Designing a minibinder against a putative transcriptional regulator from Natrinema

The target is a putative transcriptional regulator from Natrinema, possibly a single domain of it.

Target sequence: MGNKWDPVVIYRLLEHGSLRFSDLRKSTSGISSKSLSKSLKTLEENHLIERTVVSERPHHVTYRLTDHGEAIEPVIRAMEDWGDEYLCSMIKETKRGQEPTERDP

Starting binder: SRRRVEEARAEMRRRFGKIRAQIPPRFFKGLDKIVQELENLLLGSLAAGMSEDSALKWFRSATDLAVNYASANVEIGKALQ

Structure prediction before any mutation:
């Protein structure tokens, strides 16, 4: 059971290689710690990322894509392309339906 | 076996078919591209010599990820209505 953040997390790791939880949180606007934790758990269980404990004091954990996670890139790009187009379109339609926009100009 | 591969592909297409039925036709091409890339992943891994068990496990994981992502976006779109 994944969530909408799973491909976003993968995309960040594709762009940046190895990242800490806080880095993923900061680079992913709007994600909660709970949602990020859920995505990381799902991706790890599916062998798409690996988690490395760098130290325990201070607690320092990083995440990176596995070879399987990197090979899935074309699927991830297709997912993001579709999702961006779909959601952008639905947001625009909702705004037109909810309030006549007289703002900009 | 070939039967197992065909069954996995058919199940993936069935799951995406349910999603396809819930969206306007203008979004079909992008969704169908996801399906195509999943097909490419499975067939490419088998052609590269990956065992059938490993290729199917990977394909099912990628499929689950993609279906859950697409379903989540459809639910968001419904909630925006």
């Amino acid at each position: 059971m994944g969530n909408k953040w799973d491909p976003v997390v993968i995309y960040r790791l594709l762009e940046h290689g190895s990242l800490r939880f806080s880095d993923l949180r900061k680079s992913t606007s709007g994600i909660s710690s709970k949602s990020l934790s859920k995505s990381l758990k799902t991706l790890e269980e599916n062998h798409l990322i690996e988690r490395t404990v760098v130290s325990e004091r201070p607690h320092h954990v990083t995440y990176r894509l596995t070879d399987h996670g990197e090979a899935i890139e074309p699927v991830i790009r297709a997912m993001e392309d579709w999702g961006d187009e779909y959601l952008c379109s639905m947001i625009k339609e909702t705004k037109r339906g909810q309030e006549p926009t007289e703002r900009d100009p | 076996s070939r039967r197992r591969v065909e069954e996995a592909r058919a199940e993936m297409r069935r799951r995406f078919g349910k999603i396809r039925a819930q969206i306007p036709p203008r979004f079909f091409k992008g969704l169908d591209k996801i399906v195509q890339e999943l097909e490419n992943l499975l067939l490419g891994s088998l052609a590269a010599g990956m065992s059938e068990d490993s290729a199917l496990k990977w394909f099912r994981s990628a499929t689950d990820l993609a279906v859950n992502y697409a379903s989540a976006n459809v639910e968001i779109g419904k909630a925006l209505q």

All structures and binding outcomes described here are computed predictions, and none has been measured.

The binder's Glu37, in helix 2, rests against the target's Pro74 and Val75, while its Lys57, in helix 3, only grazes target His47. What does E37I+K57M do? In silico, it performs about as well as the starting binder, which remains the parent sequence. Ile37 meets the same residues, and Met57 finds no lasting partner. The stem of glutamate may already supply the nonpolar contact this patch can use.

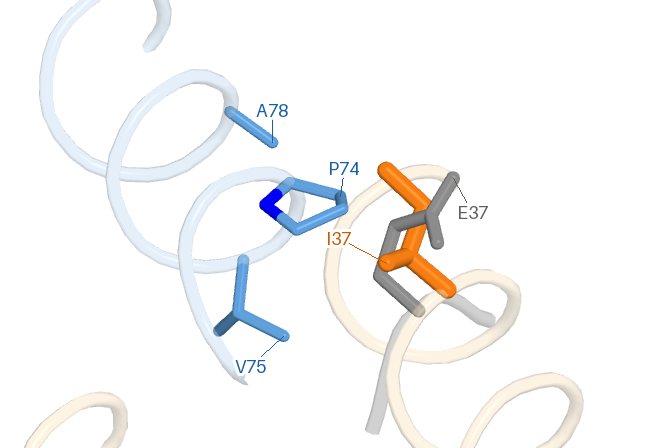
E37I beside target Pro74, Val75 and Ala78, with the old side chain in gray, the new one in orange and target residues in blue. In every panel, a dashed line is a polar contact in that particular model; a bond that most other predictions lack is treated as absent in the text.

What about E37I+I76E, which also puts a charge where binder Ile76 touches target Lys4 and Leu87? The variant is level with the parent sequence and is set aside. Ile37 behaves as before, and Glu76 keeps Leu87 but loses Lys4, so the opposite charges yield no salt bridge.

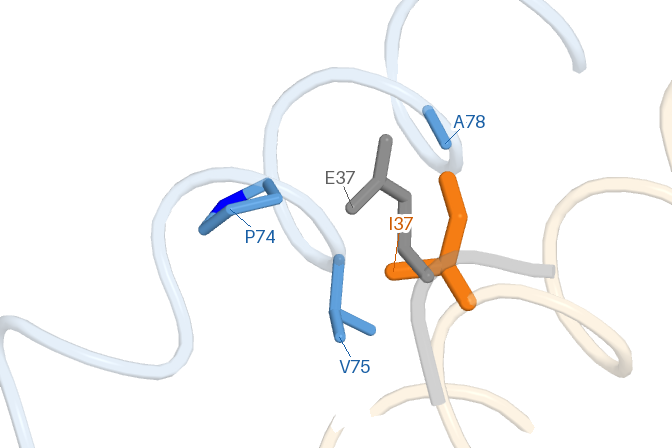
E37I in the E37I+I76E variant, with target Pro74, Val75 and Ala78.

Binder Phe27 lies against target Glu85, Tyr86, Ser89 and Met90, and its backbone hydrogen bonds to target Trp82. How does the more flexible F27M fare? It ties in silico and is not kept. Met27 loses Ser89 and Met90 but retains the rest, which suggests that those outer contacts are dispensable.

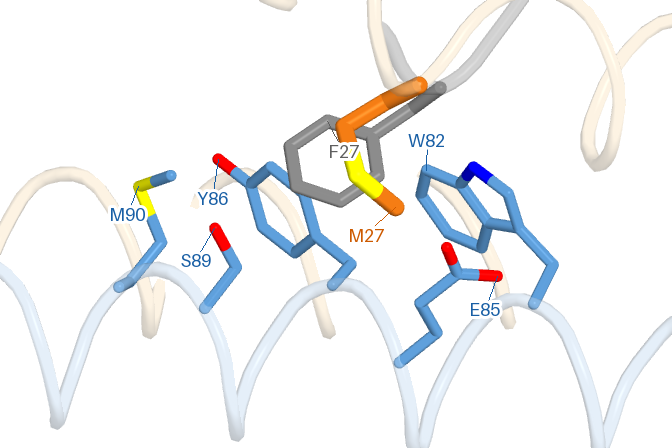
F27M among target Trp82, Glu85, Tyr86, Ser89 and Met90.

Near the end of helix 3, binder Leu80 touches target Met90 and Ile91 and makes a backbone hydrogen bond to Thr94. What follows from L80Y? The prediction hardly moves, and leucine stays. Tyr80 keeps Ile91 and the backbone bond while trading Met90 for packing against Thr94, apparently an even exchange.

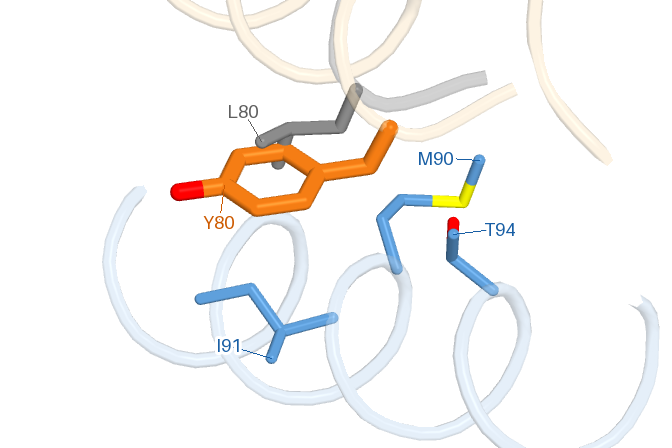
L80Y near target Met90, Ile91 and Thr94, with the old binder laid onto the new pose.

Binder Leu31 leans on target Trp82, a helical turn from the binder's Phe27. What if both binder residues turn polar, in F27H+L31R? This variant matches the parent sequence in silico and is dropped. His27 keeps the backbone bond and the Tyr86 contact and hydrogen bonds to target Glu85, while Arg31 only brushes Trp82. The new bond may offset the lost packing.

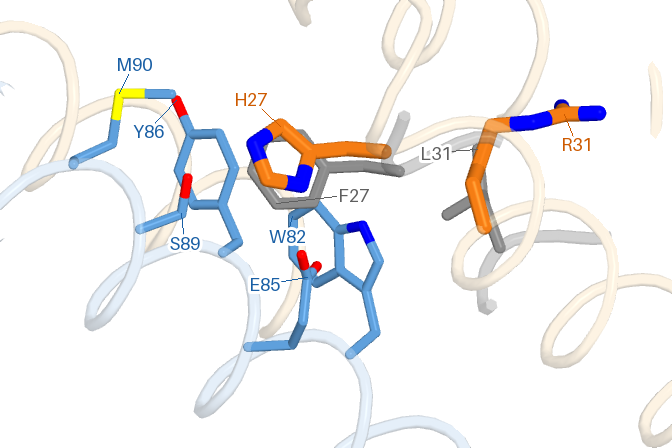
F27H+L31R with target Trp82, Glu85, Tyr86, Ser89 and Met90.

Binder Ala72 sits against target Lys4. Does a negative charge there, A72E, make a difference? The computed result is much the same, so alanine remains. Glu72 touches target Met1 instead of pairing with the lysine, perhaps because this end of the target rearranges easily.

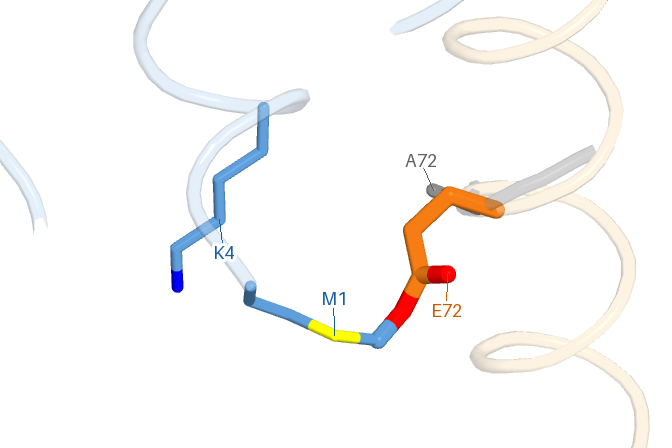
A72E beside target Met1 and Lys4.

Binder Lys57 still makes only glancing contact with target His47. What happens with K57Y? The variant outperforms the parent sequence by a wide margin in silico and takes its place. Tyr57 hydrogen bonds to target Asp6 and nestles among Asp6, Thr42, Leu43, Asn46 and Leu48. The interface shifts too: binder Ser54 takes over from Ser61 in bonding to target Asn46, and binder Leu41 reaches target Val75. A rigid ring with a polar tip probably suits this partly polar pocket, which neither lysine nor methionine engaged.

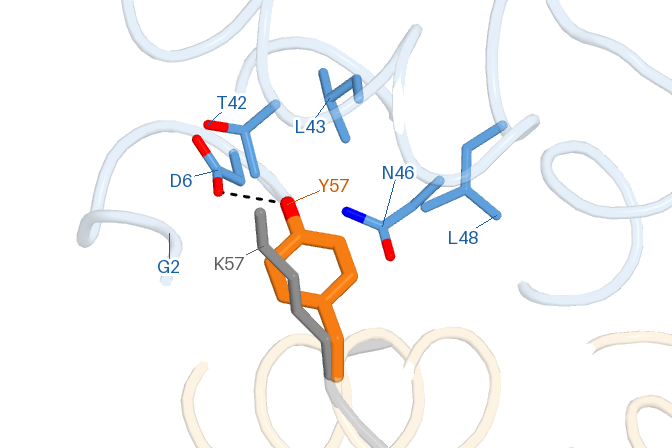
K57Y with target Asp6, Thr42, Leu43, Asn46 and Leu48, the old binder laid onto the new pose.

Binder Gly44, in helix 2, has no steady contact with the target. How does G44S compare with the new parent sequence? It outperforms it in silico and is carried forward. Ser44 has no steady partner either, so the contacts do not explain the gain. One possibility is that replacing a flexible glycine steadies the helix.

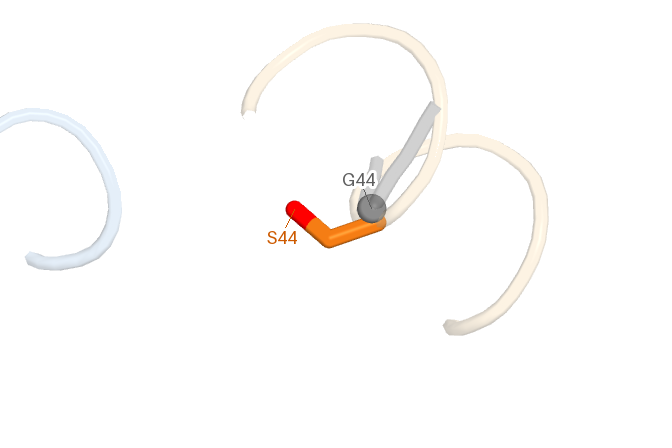
G44S, with no target residue close enough to be drawn.

Binder Tyr69 now lies along target Met79 and Glu80. What does a positive charge, Y69R, do beside that glutamate? It makes no clear computed difference, and tyrosine is retained. Arg69 touches only Met79 and forms no salt bridge, so its charge seems to go unused.

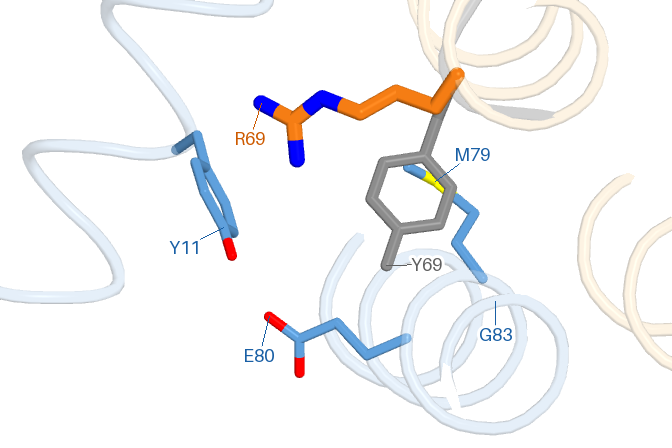
Y69R near target Tyr11, Met79, Glu80 and Gly83.

Binder Glu37 still meets target Pro74 and Val75, and binder Ser54 hydrogen bonds to target Asn46. What comes of reversing the charge and removing the hydroxyl, in E37K+S54V? The result is a draw in silico, and neither change is adopted. Lys37 keeps the same neighbours, and Val54 touches Asn46 without the bond. Since glutamate, isoleucine and lysine all serve at position 37, charge probably matters little there.

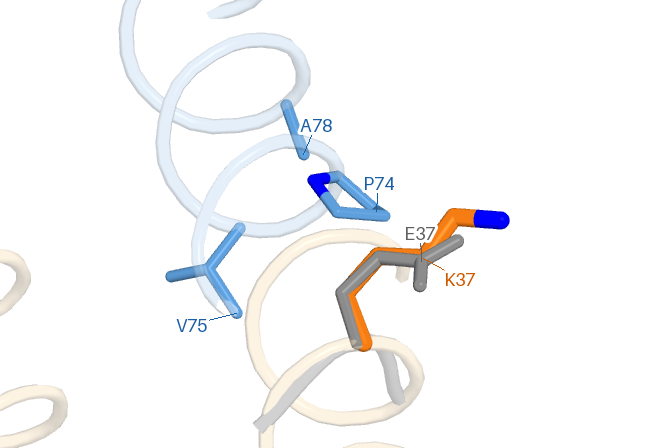
E37K beside target Pro74, Val75 and Ala78.

And if binder Tyr69, against target Met79 and Glu80, becomes smaller and wholly nonpolar through Y69I? The variant runs even with the parent sequence, which stands. Ile69 holds Met79 and lets go of Glu80. Every residue tried here reaches Met79, which may be all this position needs to do.

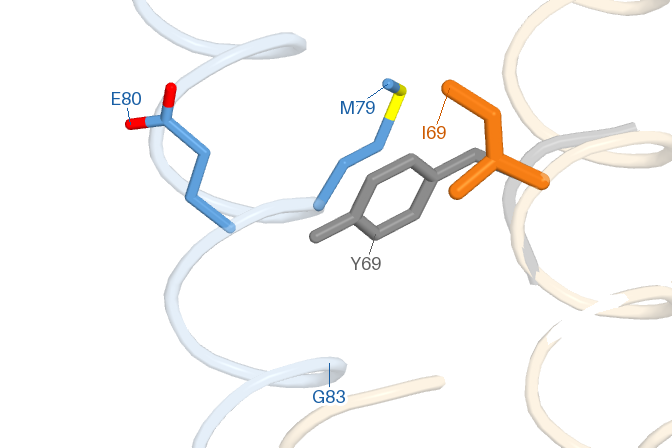
Y69I with target Met79, Glu80 and Gly83.

In a binder loop, Ile23 contacts target Trp82 and Tyr86. What is the effect of the more constrained I23P? Little changes in silico, and isoleucine stays. Pro23 keeps only Tyr86, but binder Val74 now touches Trp82 and may make up the difference.

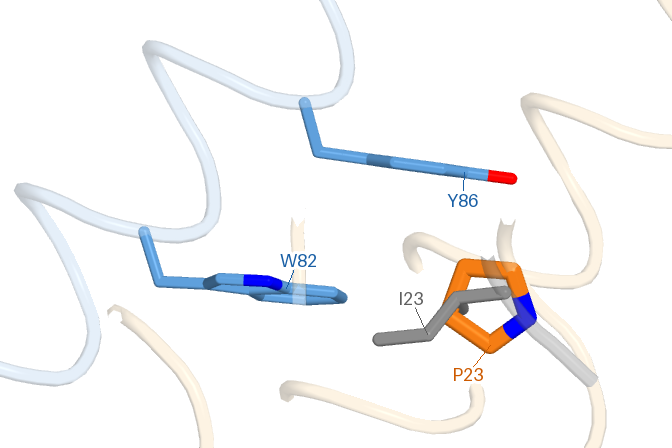
I23P beside target Trp82 and Tyr86.

Binder Lys33 scarcely reaches target Ala78. Binder Trp58 sits among target Ile10, Leu48, Gly69 and Ile72 and hydrogen bonds to the backbone of His68. How does K33F+W58F fare? In silico it outperforms the parent sequence, and both changes are carried forward. Phe33 settles against Ala78, while Phe58 keeps the tryptophan's packing partners without the hydrogen bond. Better cover for Ala78 could be responsible, as could an easier fit in a largely nonpolar pocket, but no variant separates the two.

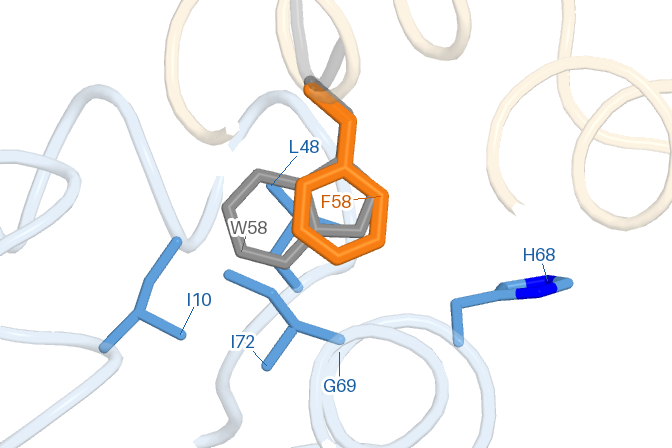
W58F among target Ile10, Leu48, His68, Gly69 and Ile72.

Binder Asn73 now touches just target Leu87. What does a ring do here, in N73H? The variant is on a par with the parent sequence and is not taken up. His73 keeps Leu87 and adds target Gly83, a contact that is presumably too light to matter.

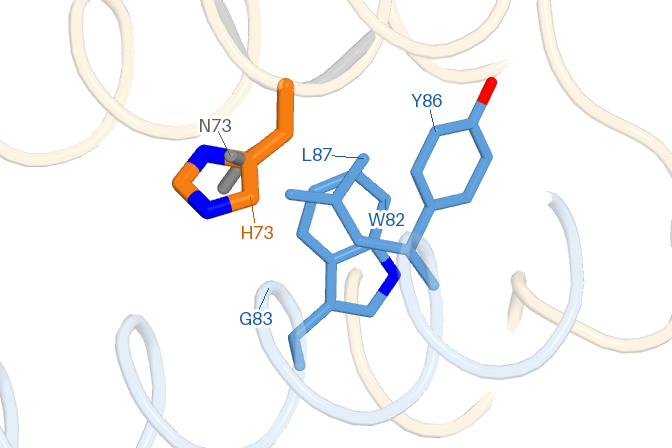
N73H near target Trp82, Gly83, Tyr86 and Leu87.

Binder Gly30 skims target Trp82, and binder Ser61 rests on target Pro7. What if both grow, in G30I+S61Y? This variant underperforms the parent sequence in silico and is discarded. Ile30 reaches target Asp81, Trp82 and Glu85, and Tyr61 spreads over target Gly2, Asn3, Asp6 and Pro7, bonding to the backbone of Asn3. However, binder Phe27 loses its backbone bond to Trp82, and binder Tyr57 loses its packing against Asp6 and Leu43. The added bulk seems to disturb more useful interactions, though either change could be the cause.

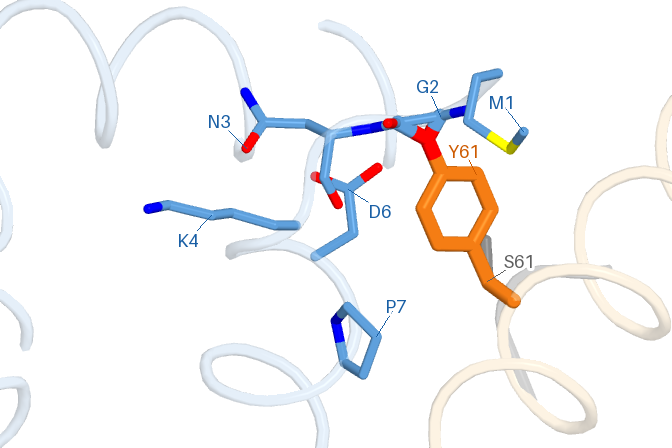
S61Y with target Gly2, Asn3, Lys4, Asp6 and Pro7.

Binder Phe27 still spans target Glu85, Tyr86, Ser89 and Met90. Where does F27L land? It comes out about equal in silico, so phenylalanine remains. Leu27 gives up Met90 but keeps the other partners and the backbone bond to Trp82. As with methionine, this suggests that an aromatic ring is optional.

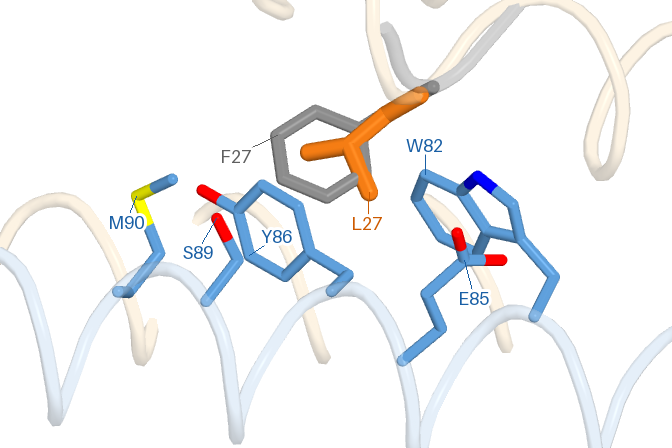
F27L among target Trp82, Glu85, Tyr86, Ser89 and Met90.

Binder Leu65 fits against target Pro7, Tyr11, Ile76 and Met79. What does the larger L65Y bring? It brings no clear computed gain or loss and is left behind. Tyr65 keeps all those partners except Tyr11, so leucine appears large enough for this site.

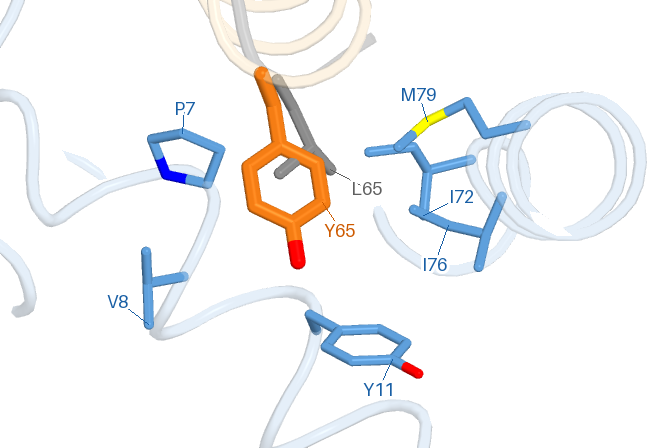
L65Y near target Pro7, Tyr11, Ile76 and Met79.

The best design overall carries K33F+G44S+K57Y+W58F. It far outperforms the starting binder in silico, and its interface is predicted with confidence.

Final binder: SRRRVEEARAEMRRRFGKIRAQIPPRFFKGLDFIVQELENLLLSSLAAGMSEDSALYFFRSATDLAVNYASANVEIGKALQ

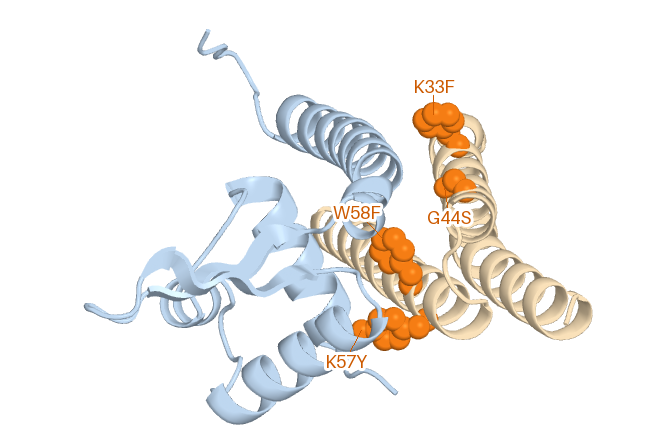
The final complex, with the target in pale blue, the binder in pale orange and the side chains that differ from the start as orange spheres.

What, then, does this target want from a binder? Above all, the predictions favor tyrosine at binder position 57, with its ring against target Leu43 and Leu48 and a hydrogen bond to Asp6. They also favor serine over glycine at 44, away from the contacts, and phenylalanines at 33 and 58 taken together. The rest of the modelled interface is largely nonpolar: binder Ile34, Leu38, Leu41 and Leu65 cover the target helix around Val75 and Met79, while binder Ile23, Phe27 and Leu31 gather around target Trp82 and Tyr86.

Binder positions 27, 37 and 69 accept varied side chains that preserve their core contacts, without any predicted gain. Charges placed near target Lys4 or Glu80 bring no computed benefit. The predictions disfavor enlarging positions 30 and 61 together, where new contacts come with the loss of existing ones at binder Phe27 and Tyr57.